# A minibinder for a YCII-related protein

The binder covers a patch of a YCII-related protein made of strands, their adjoining loops and a little helix, where hydrophobic side chains lie among acidic ones. The 92-residue binder faces it mainly with helices 1 and 3.

Target sequence: MSRGEVRTVGIPDRNVSARGLVRAPWLNVGMQTFAITYVYSEDTAALDEHRPAHRAYLSALAASGSLLASGPVRQEDMTGALIIVQAPHAGAAIALLEGDPFWQQGLVLDRAVVEWNIVIGAWAETE

Starting binder: MSVDLDRDGNSWEYTRILFRLHRRVIRRVKEFIRENAGRYPRSSPEFLELSLRVVDEAVDEEMRREGLSGYVRFKERLRESLYRYVSVLLRR

Structure prediction before any mutation:
């Protein structure tokens, strides 16, 4: 006995609309978007030393389509990064970045991951 | 990561406290390493063990100074981050 999705009697067109979700042009099927933040170590010499390899690692992720954007952020004297990736779930998003030389060198003091549903703006789906 | 300092999930306050404590502990352990570099090979297991003891002592002291001694999960996260940093530092 196969049971696909729950059906709601009396809402005739809603099920069709739910299945016809329009994808943003840059999203991969079956993937979610995650915003990951890094807080960097104060060890600026080590960051400078490993930054070329860090950039190469992230550039390879961008070339493969897994990374949509990355850039430095700053608040007060804290530095870090905002990194936007696509992955099937948050654990996979984190795993994409564990090969990052900054992570491997102990230069990321903390990180956070949130799923980000882009509903407004240039990256959002348009009708 | 969702981290609760046992209340208010204000991620900016969490991050600011983490960075401040990390900064103070790093300064202290780097001073220890510099002062003792002539007594131990940089990669020796003894030197790493001593350096990590300095991390543990500094974390406990700084968390007490900030009134944060009850935040067990935060302390463990801070120590994990510092252990990674020191372990790599001594391999250089």

All structures are computed, and each change in binding reflects a model's assessment of the interface rather than a measurement.

## The two contact helices and the N-terminal loop

The first mutant is Y14K+T15V+R23N+S81W. Binder Y14 grazes target D110, T15 rests on target V39 and M78, R23 forms salt bridges with target E42 and D77, and S81 hydrogen-bonds to the backbone of target L109. Following these mutations, the complex is predicted to be less stable, with no reliable pose. Lost charge pairing or crowding by tryptophan could be responsible, and the starting design remains the running best.

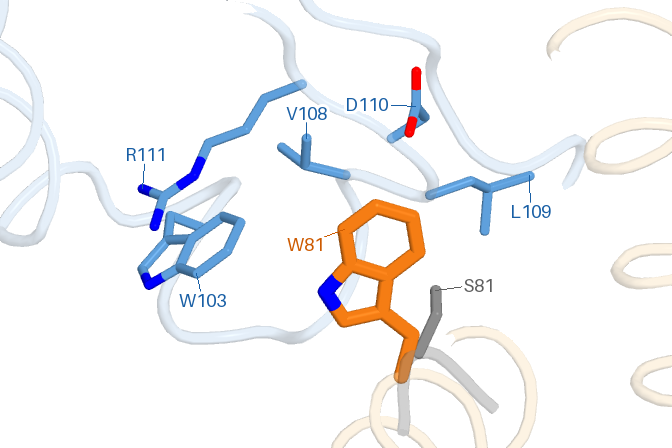
S81W near target V108, L109 and D110, with the old side chain gray, the new one orange and target residues blue. These views use one predicted model apiece and draw its polar contacts as dashes; the text goes by what most predictions agree on, which may be fewer bonds.

Next is G9R+T15N+F19Y+S81A. Binder G9 has no steady partner, F19 lies on target M78, and T15 and S81 sit as described above. Predicted binding improves, and this mutant becomes the running best. R9 pairs with target D110, hydrogen-bonds to the target's R111 backbone and touches its A112. N15 hydrogen-bonds to target Q75, Y19 spans target E42, M78 and L109, and A81 still touches target L109. The added polar contacts probably help, though no single mutation can be credited.

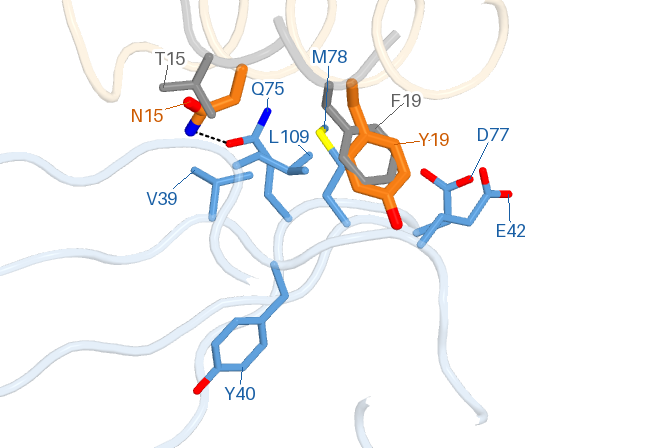
F19Y and T15N with target E42, Q75, M78 and L109.

## Beside target D110

R77N replaces a helix 3 arginine that only brushes target D110. Carrying it, the binder is expected to bind about as well as the running best, which is retained. N77 is just as marginal a contact, so the charge here seems to contribute little.

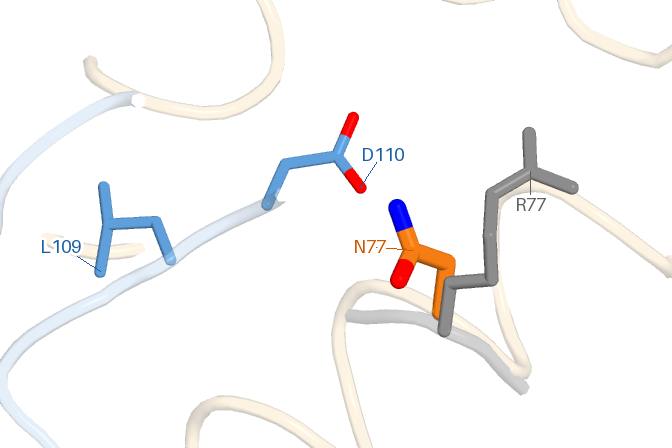
R77N beside target L109 and D110.

L18F alters a helix 1 leucine that sits against target V39 and D110. Now predicted binding gets far worse. The model cannot place the binder reliably, perhaps because a rigid ring does not fit the space leucine fills.

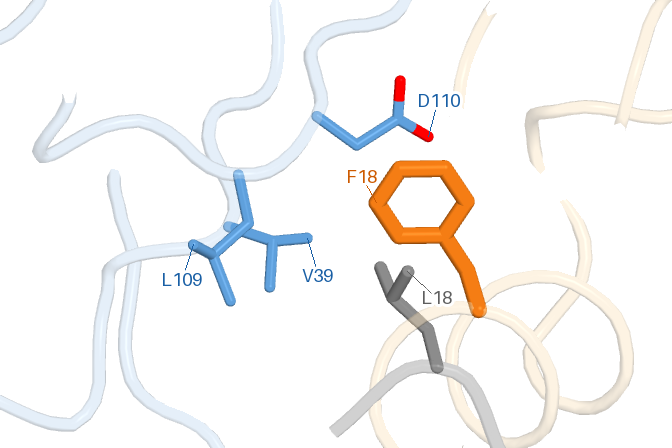
L18F with target V39, L109 and D110.

## Binder position 19

Y19F removes the hydroxyl from the ring lying across target E42, M78 and L109. Following this mutation, the modelled complex is less stable than the running best and has no dependable pose. The hydroxyl appears to matter, perhaps by suiting the polar edge of this site, although no hydrogen bond from it is evident at this stage.

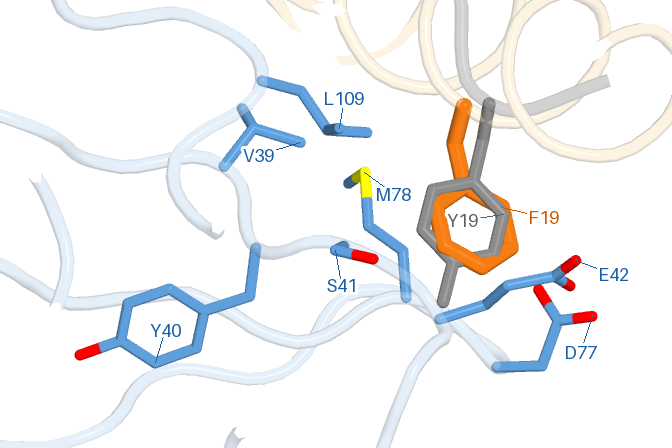
Y19F among target E42, M78 and L109.

Y19W puts a larger ring in the same place. Against the running best, the prediction is worse. W19 keeps target E42 and M78 but loses L109, and binder R23 loses its salt bridge to target D77. The extra bulk may shift helix 1.

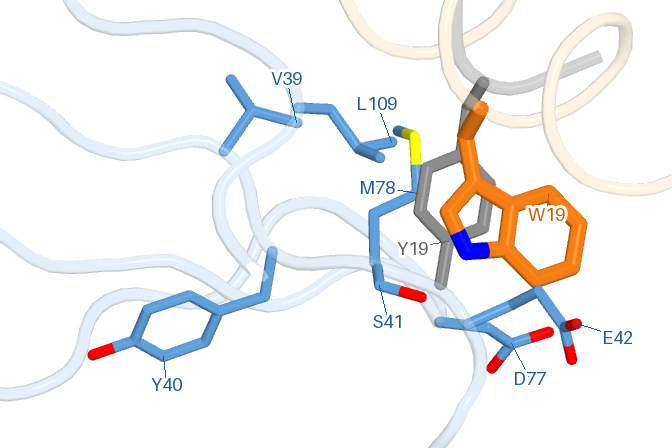
Y19W among target E42, D77, M78 and L109.

## Helix 3 and accompanying positions

V88I adds one carbon to a binder valine that rests on target Q105. Carrying it, the binder is predicted to be much weaker than the running best. No convincing pose emerges, which suggests little spare room, though the contacts do not explain so large an effect.

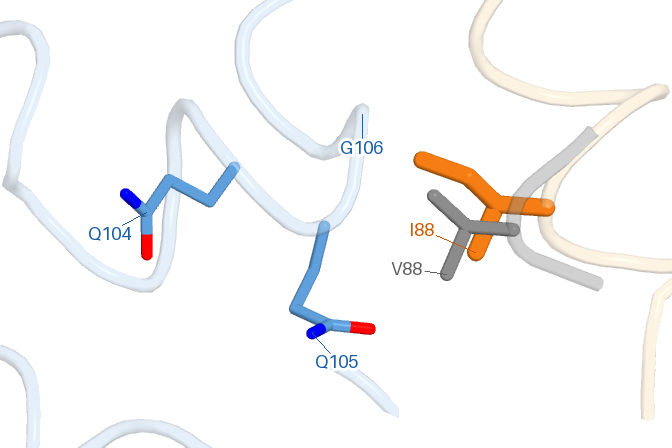
V88I beside target Q104, Q105 and G106.

W12Q+H22W+R84W+V88T changes V88 again, along with W12 on target Q75 and E76, H22 on target L109, and R84, which lies on target W103 and hydrogen-bonds to the target's V108 backbone. Here computed binding gets far worse, and the binder's placement is uncertain. Tryptophan cannot copy arginine's hydrogen-bonding geometry, but that is only one possible cause.

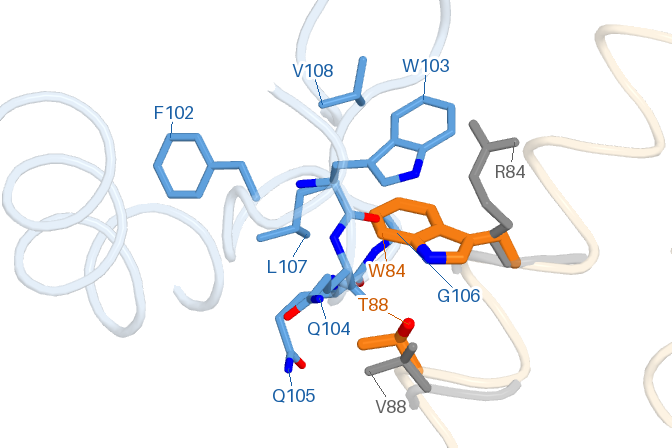
R84W and V88T near target W103, Q105 and V108, with the mutant laid onto the earlier design's pose.

L18Y+R84L+V88L+R92Q revisits binder L18, R84 and V88, which touch target V39, W103 and Q105 respectively, and adds R92, which skims target Q105. Following these mutations, the predicted complex is far less stable, without a trustworthy pose. Positions 18 and 88 both grow, echoing the single mutants there, and leucine at 84 has no side-chain hydrogen-bond donor.

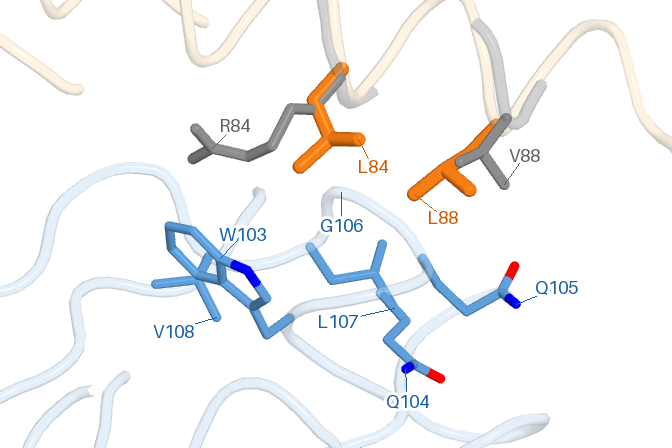
R84L and V88L near target W103, Q105 and V108, with the mutant laid onto the earlier design's pose.

In Y19F+A81L+Y85F+R91Y, the old Y19 touches target E42, M78 and L109, and A81 also touches that leucine. Y85 hydrogen-bonds to target D43, while R91 has no regular partner. Compared with the running best, the prediction is far worse, and no docking is convincing. Y19F is unfavorable alone, and losing the Y85 hydroxyl or crowding position 81 may add to the cost.

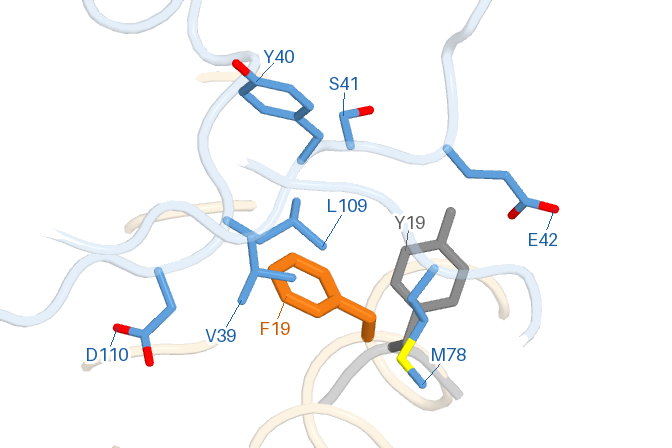
Y19F near target E42, M78 and L109, with the mutant laid onto the earlier design's pose.

## Helix 1 near target E42

Y19H brings a smaller polar ring to the site on target E42, M78 and L109. Carrying it, the binder is predicted to be about level with the running best, so tyrosine stays. H19 touches target V39, M78 and L109 and hydrogen-bonds to the target's Y40 backbone. Taken with phenylalanine and tryptophan, this suggests a preference for a single ring that can hydrogen-bond.

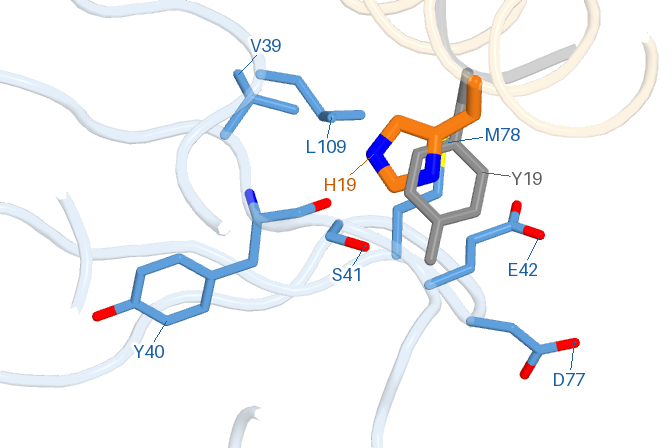
Y19H with target V39, Y40, M78 and L109.

I26M changes a helix 1 residue with no steady target contact. This time predicted binding gets better, and the mutant becomes the running best. M26 only grazes target E42, which gains a hydrogen bond from binder H22 and loses its salt bridge with binder R23. The flexible methionine may let its neighbors settle differently, since its own contact hardly explains the gain.

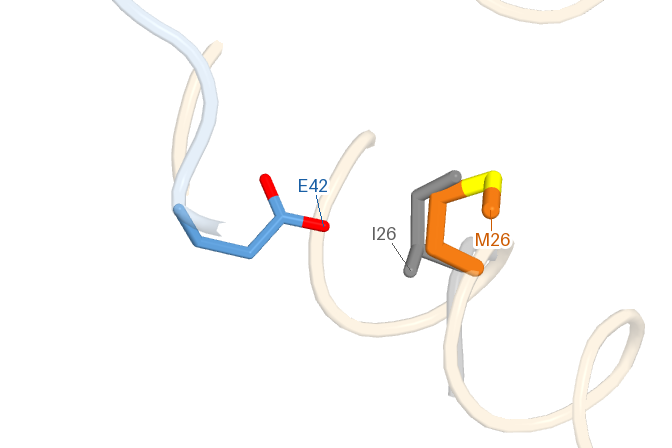
I26M beside target E42.

R16E+R23K+K30R+R84F changes four basic residues. Binder R16 pairs with target E76, R23 pairs with target D77, K30 skims target D43, and R84 holds target W103 and the V108 backbone. Following these mutations, the computed complex is far less stable and its arrangement is uncertain. Glutamate facing target E76 would be repelled, and phenylalanine cannot keep R84's hydrogen bond, so either may contribute.

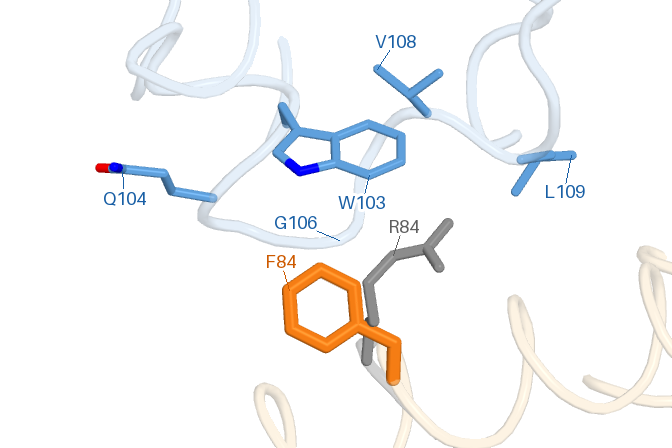
R84F near target W103, G106 and V108.

R23F replaces the binder arginine that leans on target E42 and pairs with target D77. Relative to the running best, predicted binding is worse. F23 still touches target E42 but cannot form a salt bridge, and binder R16 also loses its pairing with target E76. This acidic stretch seems to prefer a positive partner.

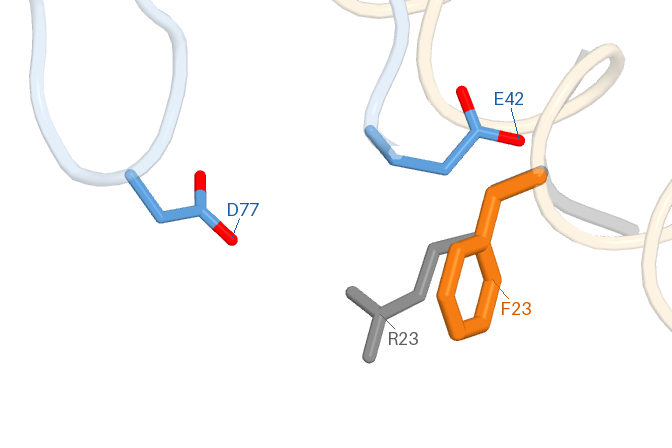
R23F with target E42 and D77.

## The start of helix 1 and accompanying positions

W12P replaces the binder tryptophan resting on target Q75. Carrying it, the binder is predicted to be stronger and takes over as the running best. P12 still touches target Q75, binder N15 regains a hydrogen bond to that glutamine, and R9 settles on target A112, although H22 loses its bond to target E42. Proline often suits a helix's first turn and may steady this end.

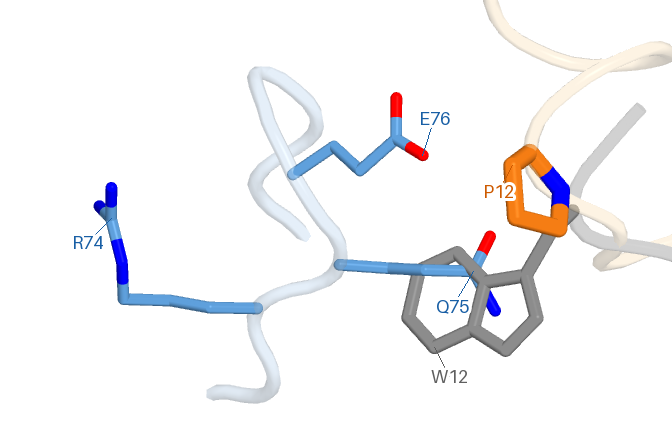
W12P beside target R74, Q75 and E76.

N10D+R16W+H22F+V88N alters binder N10, which hydrogen-bonds to target T37 and Q75, along with R16, paired with target E76, H22 on target L109 and V88 on target Q105. Here modelled binding gets far worse, with no credible pose, and the mutant is set aside. Removing a salt bridge while adding negative charge probably suits this acidic surface poorly, but the individual effects cannot be separated.

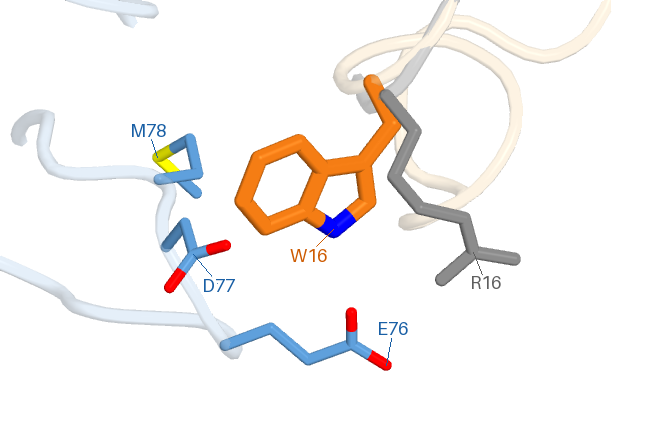
R16W near target E76, D77 and M78, with the mutant laid onto the earlier design's pose.

## The whole interface

The best design overall carries G9R+W12P+T15N+F19Y+I26M+S81A and is predicted to bind far better than the start, with a confidently modelled interface.

Final binder: MSVDLDRDRNSPEYNRILYRLHRRVMRRVKEFIRENAGRYPRSSPEFLELSLRVVDEAVDEEMRREGLSGYVRFKERLREALYRYVSVLLRR

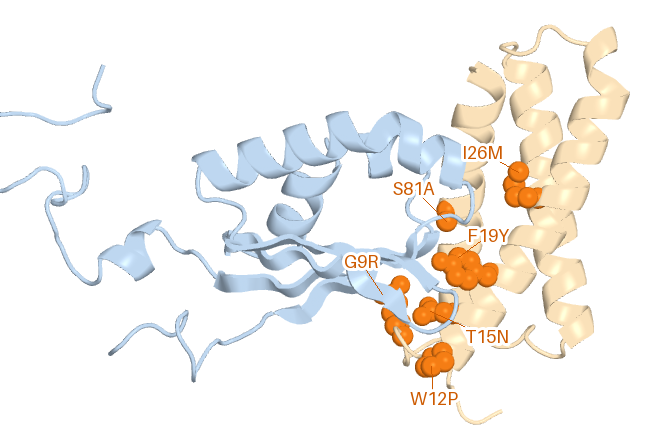
The final complex, with the target pale blue, the binder pale orange and side chains that differ from the start as orange spheres.

The predictions favor a binder that covers target V39, M78 and L109 with moderately sized side chains: leucine at 18, tyrosine or histidine at 19, and histidine at 22. At 19, tyrosine reaches the target's Y40 backbone in the final model, as histidine does in its mutant. Proline at 12 and methionine at 26 each improve the prediction on their own.

Around that center, the favored design offers charges and hydrogen bonds. Binder R9, R16 and R23 meet target D110, E76 and E42, while binder N10 and N15 bond to target T37 and Q75. On helix 3, A81 lies on target L109, R84 holds the target's V108 backbone, Y85 bonds to target D43 and V88 fits against target Q105. Among these, only R23 and V88 are tested singly, so the others are less certain.

The predictions argue against extra bulk at 18 or 88, phenylalanine or tryptophan at 19, and a hydrophobic ring in place of the charge at 23.